Fitting a minibinder to a sugar ABC transporter

A tryptophan on a loop is the landmark of this site on a sugar ABC transporter from Gammaproteobacteria. Around it lie a phenylalanine, prolines, other hydrophobic side chains and several glutamates. The binder is a three-helix protein of 69 residues.

Target: MLYIVECSYNDPGSEDEWNKFYSEEKLPALVSVPGFSSSQRFRAIKPGCPAYLAIHTIKDADVLTSDDYRQEGGGHFSFGQAYITDWHRNLYECEGPAPGISSNEILAVSIWPIGFLETELGCQVLKMQAVGLNKSPEHRVIYVLTRENASLLAEIPEVYLYEALTPQLQSPVKGPQRGGLQNYA

Starting binder: MSEPERIAMEMFDEITRLARAGLITLQEAALLVKYVQEWPQYALYVESGMTPEEAEEAVRRRNDPNYAR

Predicted starting complex, target first:
């Protein structure tokens, strides 16, 4: 299941500090919550969407109502909250974890499948259906592209392009749920 | 899904077939995807009573990030 958080930030004077806080403190704290597998932050390089996007791979929706999620700062920003705009969240069902995006790659997000990207470019693809929170958009497809290939999409409306702000962080808790301390009630 | 959205999905599949067959370039495929993606909203506007010209303008406004401001 993917948990996707989008927002913009409307104070240029503190935006760099807020990005540093989000990338270096908040994101690592969130990915350490039981039921999170990975987290990565992105910045939009194309207008028409919130400027910032975070993608988390999570076990299920119950993670977001857990005490651990709240304690690690989930659902709010302790820094810069007054300047957060366009904040919304979606839960998506999909067949795999979020792909990790390298600094050489572009994350493309579309409401529609763009099948020739799969067949002609051989890129990673993840199809998603909204199941919780805002549920808008109801369907999304993620493509992992080179910067060169992403340029094909620059003029397509409602296809958004992002560069990674962080590496994909992995949960410090490893492996299947066999015998882990996180399996106790 | 709506009937226009279903037709758009069929058109996306055809664009993929043409690109795979080498009958269109990747740049041409991307341009066609742009137009097919815009078509369902255009069709809904016409169905709601807009003229074709009004619907084209409404789609252009919806897709222009400067209009979203």
């Amino acid at each position: 299941m993917l948990y996707i958080v989008e927002c913009s930030y409307n104070d240029p004077g503190s935006e760099d500090e807020w990005n540093k806080f989000y990338s270096e403190e908040k994101l690592p704290a969130l990915v350490s919550v039981p039921g999170f597998s990975s987290s990565q932050r992105f910045r939009a390089i194309k207008p028409g969407c919130p400027a910032y996007l975070a993608i988390h791979t999570i076990k299920d929706a119950d993670v977001l109502t857990s005490d651990d999620y709240r304690q690690e700062g989930g659902g709010h920003f302790s820094f810069g909250q007054a300047y957060i705009t366009d904040w919304h969240r979606n839960l998506y069902e999909c067949e795999g974890p979020a792909p990790g995006i390298s600094s050489n790659e572009i994350l493309a997000v579309s409401i529609w499948p763009i099948g020739f990207l799969e067949t002609e470019l051989g890129c990673q693809v993840l199809k998603m259906q909204a199941v919780g929170l805002n549920k808008s958009p109801e369907h999304r497809v993620i493509y992992v592209l080179t910067r060169e290939n992403a340029s094909l999409l620059a003029e397509i409306p409602e296809v958004y392009l992002y560069e990674a702000l962080t590496p994909q962080l992995q949960s410090p808790v490893k492996g299947p749920q066999r015998g882990g301390l996180q399996n106790y009630a | 899904m709506s009937e226009p959205e279903r037709i758009a999905m069929e058109m996306f599949d055809e664009i993929t077939r043409l690109a795979r067959a080498g009958l269109i370039t990747l740049q041409e495929a991307a341009l066609l995807v742009k137009y097919v993606q815009e078509w369902p909203q255009y069709a809904l506007y016409v169905e709601s009573g807009m003229t074709p010209e009004e619907a084209e303008e409404a789609v252009r406004r919806r897709n222009d990030p400067n209009y979203a401001r």

That tryptophan is W112. Every residue numbered above 100 here belongs to the target, and the others to the binder. At the start, the binder's first helix runs from W112 toward E120, its second lies across F116, L152 and I156, and its third reaches P157. Nothing here is measured: the structures are computed, and each outcome reflects how a model judges the variant's interface.

1. Q: What does F12->V/Q37->A, in the first and second helices, do to the starting design? A: Predicted binding is greatly improved. F12 rested on the target's W112, whereas valine only grazes P113 and I114. Alanine gives up Q37's hydrogen bond to the P157 backbone but sits against both W112 and P157. Smaller side chains may relieve crowding around the tryptophan, though neither edit can be credited alone. Both enter the working design, on which further edits are made.

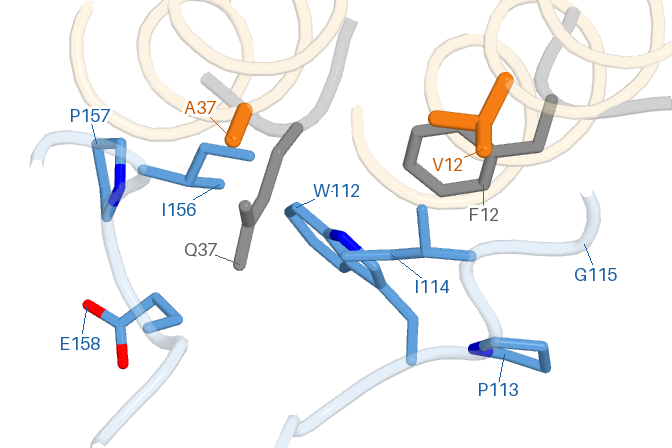
F12->V/Q37->A near W112, P113 and P157, with old side chains in gray, new ones in orange and target residues in blue. Only one of the repeated predictions is pictured each time, with dashes for its possible hydrogen bonds; the description keeps to bonds found in a majority of the models.

2. Q: How does A19->L in the first helix fare? A: Computed binding goes down. Alanine just brushed the target's F116 and E120, and leucine presses against both. However, L26 trades E120 for F116 and L152, while Q27 loses L152. The added bulk may shift the neighboring helix into a poorer fit, and A19 stays.

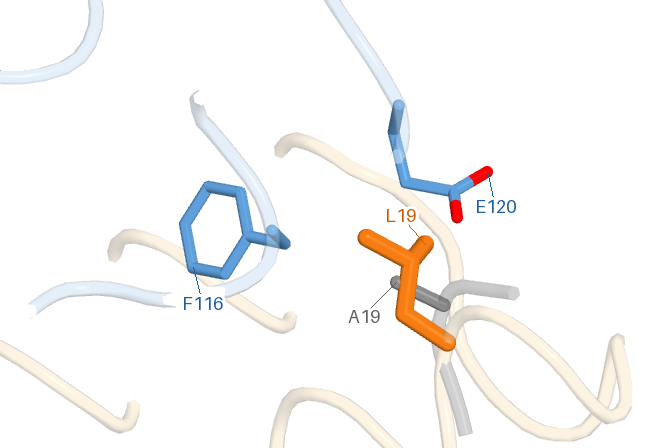
A19->L beside the target's F116 and E120.

3. Q: What about T16->L/A19->N/N63->F, in the first and third helices? A: The calculation strongly disfavors it. The variant cannot be placed reliably, so its contacts are unknown. Leucine lacks the hydroxyl with which T16 can hydrogen-bond to the target's F116 backbone, a plausible cost, but the other edits could also contribute. None is kept.

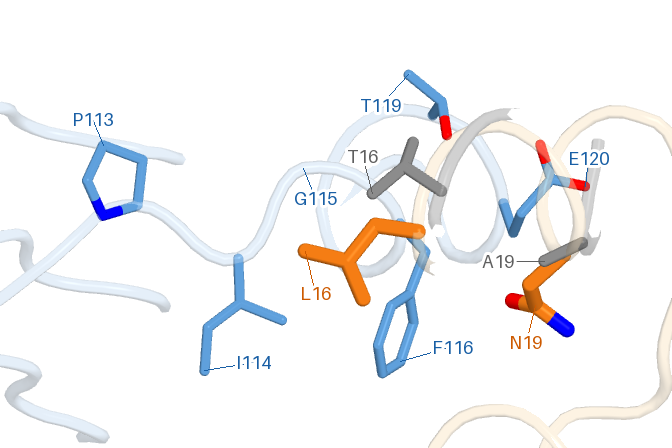
T16->L/A19->N overlaid on the earlier design's pose, near the target's G115, F116 and E120.

4. Q: What happens with K34->T/E38->D in the second helix? A: The variant is predicted to bind more weakly. K34 lay along the target's E155, which threonine scarcely reaches, while aspartate preserves the contact with P157. Losing a long, positive side chain beside a glutamate is a likely cause, although the edits are not separated. The working design stands.

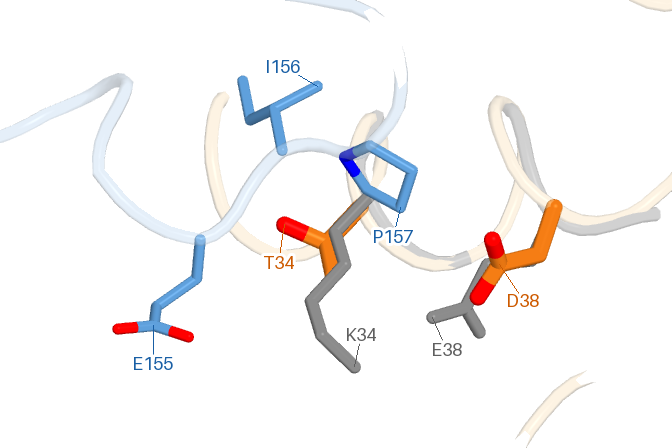
K34->T/E38->D with the target's E155, I156 and P157.

5. Q: How does T16->N/L26->R/A37->Q, across the first two helices, compare? A: It is expected to reduce affinity sharply, and no trustworthy arrangement of the complex emerges. The edits replace the threonine bonded to the target's F116 backbone, put a charge where L26 met E120 and L121, and restore glutamine beside W112 and P157. Any of these could matter, and all are dropped.

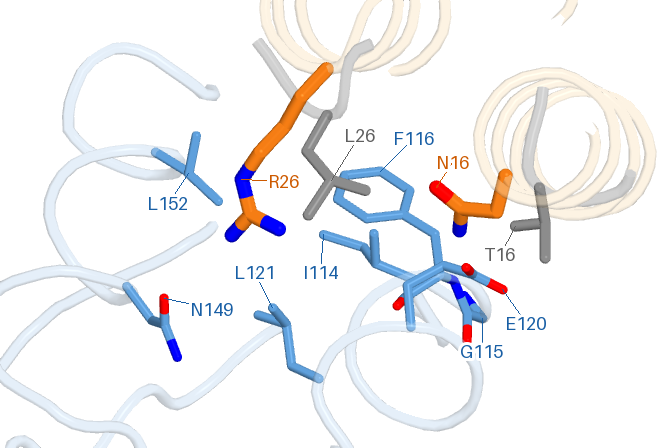
T16->N/L26->R superimposed on the earlier design's pose, with the target's F116, E120, L121 and L152.

6. Q: What comes of P40->L in the second helix? A: Computed binding goes up. Proline hardly reached the target's W112, whereas leucine lies against it. K34 also gains P157, while L26 leaves L121. A larger hydrophobic side chain plausibly suits the broad tryptophan ring, and removing proline may steady the helix. L40 joins the working design.

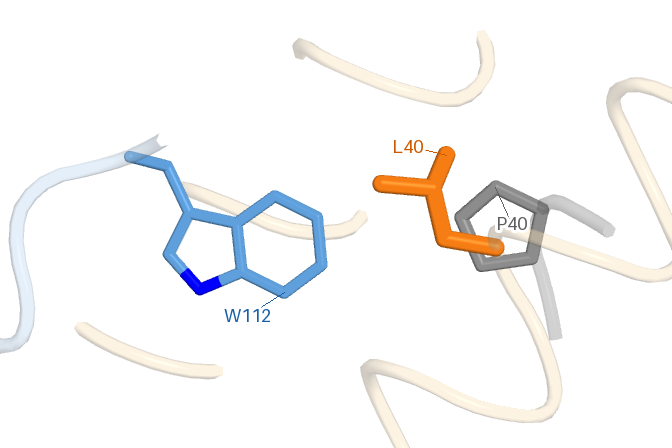
P40->L next to the target's W112.

7. Q: And V12->L, back in the first helix? A: This variant is predicted to bind more tightly. Valine skimmed the target's P113, I114 and G115, and leucine touches W112 and P113 just as lightly. Elsewhere, L26 gains contact with F116. The local contacts explain little, so the benefit may come from how the whole binder settles. L12 is carried forward.

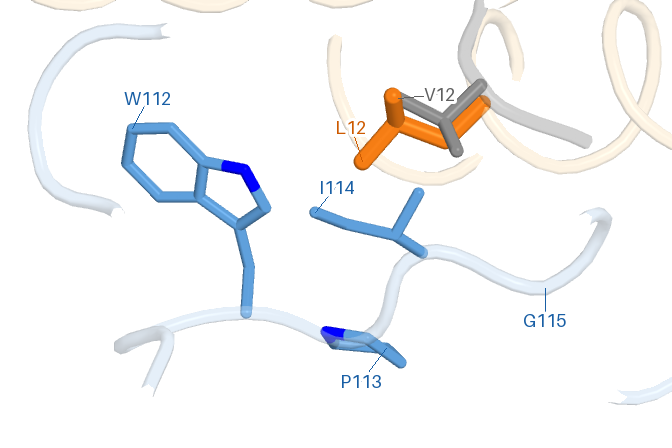
V12->L along the target's W112, P113, I114 and G115.

8. Q: What is the effect of A19->Y/L26->Y/K34->A in the first two helices? A: Predicted binding is reduced. Y19 hydrogen-bonds to the target's E120, and Y26 extends leucine's reach to L117, L153 and the N149 backbone. Yet alanine removes K34's salt bridge with E155, and A30 loses L152. The missing charge pair or crowding by the rings may outweigh the additions. The edits are set aside.

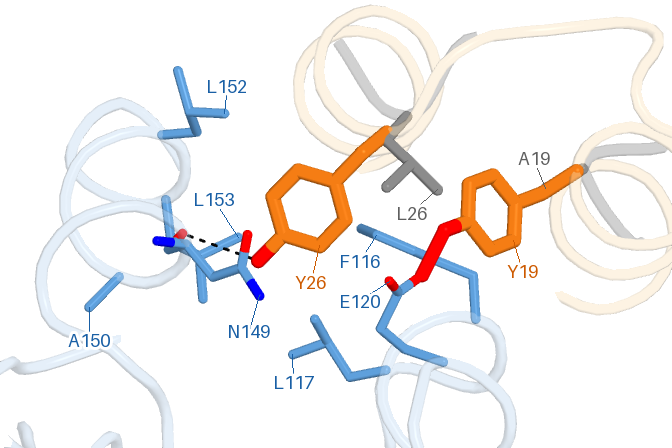
A19->Y/L26->Y among the target's F116, E120, N149 and L152.

9. Q: How does N63->W in the third helix turn out? A: It is disfavored by the calculation. Tryptophan meets the target's P157 just as asparagine did, while K34 loses its hold on that proline. The large ring finds no new partner and may simply get in the way. N63 remains.

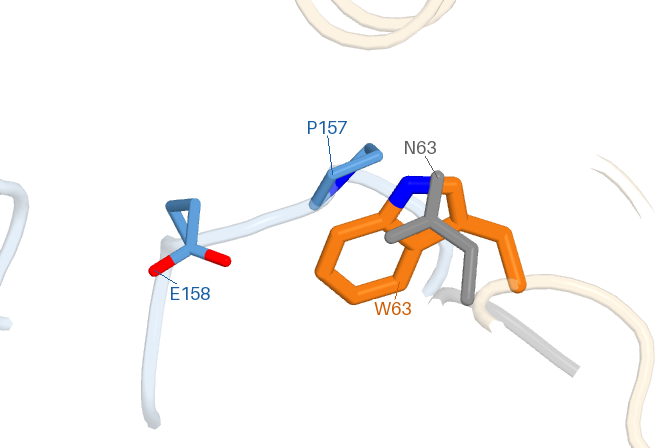
N63->W near the target's P157 and E158.

10. Q: What follows from A29->S/R62->A, in the second and third helices? A: Predicted binding is essentially unchanged. Serine, still small, keeps alanine's place against the target's F116. Removing R62 ends a salt bridge with E158, which suggests that this pair is dispensable or that other shifts, such as L26 reaching L121, offset it. The working design keeps A29 and R62.

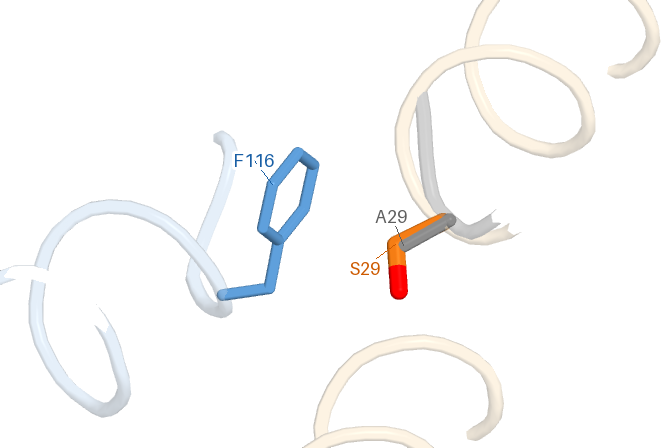
A29->S beside the target's F116.

11. Q: Where does T16->W/A19->V/Q27->E, in the first two helices, lead? A: Computed binding falls. Tryptophan covers the same target residues as threonine but swaps the hydrogen bond to the F116 backbone for one to T119. V19 leans on F116 and E120, E27 still meets L152, and V33 loses F116. Extra bulk on the first helix may disturb the fit around the phenylalanine. Nothing is carried forward.

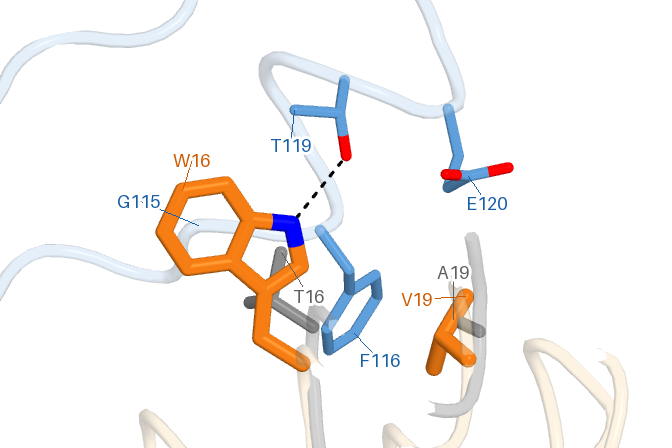
T16->W/A19->V with the target's G115, F116, T119 and E120.

12. Q: What does A30->I do in the second helix? A: It is expected to reduce affinity. Alanine touched the target's L152, and isoleucine adds F116 and I156. Meanwhile L26 and Q27 both lose L152, and K34 loses I156. The branched side chain seems to act as a wedge, gaining contacts at its neighbors' expense. A30 is retained.

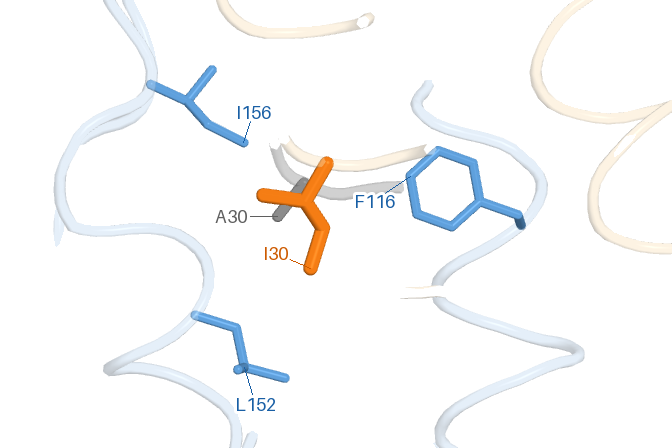
A30->I among the target's F116, L152 and I156.

13. Q: How about V33->A/K34->L, further along that helix? A: The variant is predicted to bind far more weakly, and its position on the target is too uncertain to interpret. V33 had nestled among the target's I114, F116 and I156, while K34 paired with E155. Losing hydrophobic packing and a salt bridge together could explain the drop. Both original residues stay.

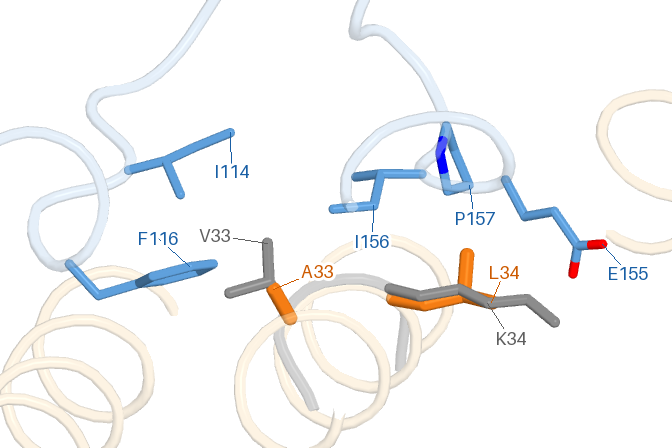
V33->A/K34->L placed on the earlier design's pose, near the target's I114, F116, E155 and I156.

14. Q: What results from Q27->L, early in the second helix? A: Computed binding holds about level. Leucine rests on the target's L152 as glutamine did, so a more hydrophobic side chain appears to offer little here. The working design keeps Q27.

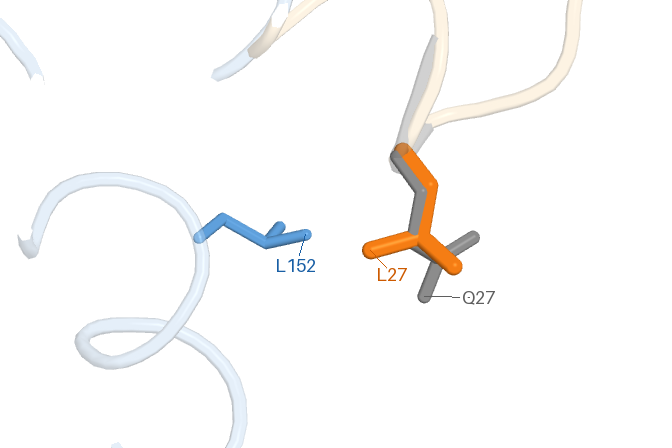
Q27->L next to the target's L152.

15. Q: How does M9->E/L12->R/Y45->R, in the first two helices, fare? A: It is expected to enhance affinity. Where leucine made only glancing contact, R12 lies on the target's W112 and hydrogen-bonds to the P113 backbone. E9 gives up methionine's contact with P113, and position 45 has no stable partner before or after. V33 trades I114 for W112, L40 leaves W112, and Q41 reaches E158. Arginine's ability to cover an aromatic ring while donating a hydrogen bond is an appealing explanation, but it is not tested alone. All three edits are kept.

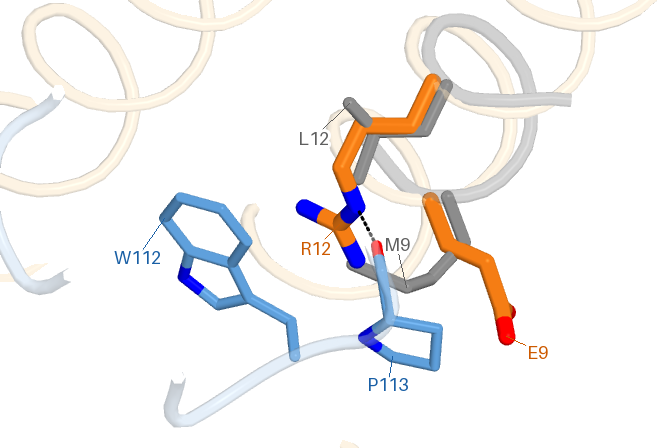
M9->E/L12->R beside the target's W112 and P113.

That last variant is the best overall and is predicted to bind far more tightly than the start, with a confidently modelled interface. Its net edits are M9->E/F12->R/Q37->A/P40->L/Y45->R.

Final binder: MSEPERIAEEMRDEITRLARAGLITLQEAALLVKYVAEWLQYALRVESGMTPEEAEEAVRRRNDPNYAR

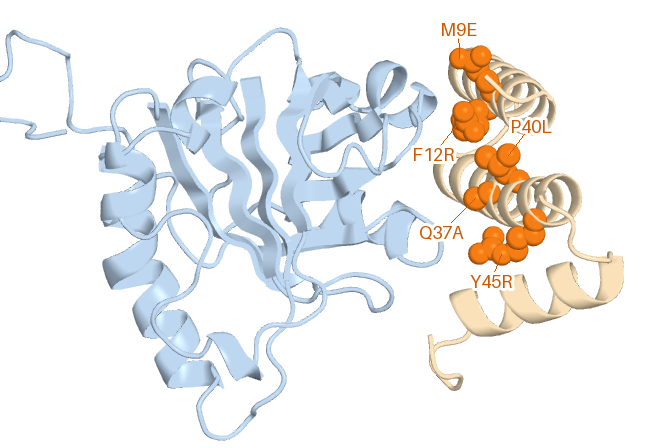
The final complex, with the target in pale blue, the binder in pale orange and side chains that differ from the start as orange spheres.

So what does this target want? Around its W112, the predictions favor a small residue at binder position 37 and arginine at 12, each introduced alongside other edits. Leucine is preferred to proline at 40, although its tryptophan contact does not persist in the final design. Across the target's F116, L152 and I156, they favor hydrophobic L26 and V33 with small residues at 19, 29 and 30.

The favored polar anchors are T16, bonded to the target's F116 backbone, and K34, paired with E155. Every variant replacing either has weaker predicted binding, though neither is edited alone. Q41 and R62 meet the target's E158, but the R62 salt bridge looks less important, and position 27 accepts glutamine or leucine.

The predictions argue against extra bulk at 19, 30 and 63, and against stripping V33 and K34 together. On this surface, a larger side chain that gains contacts often costs its neighbors theirs.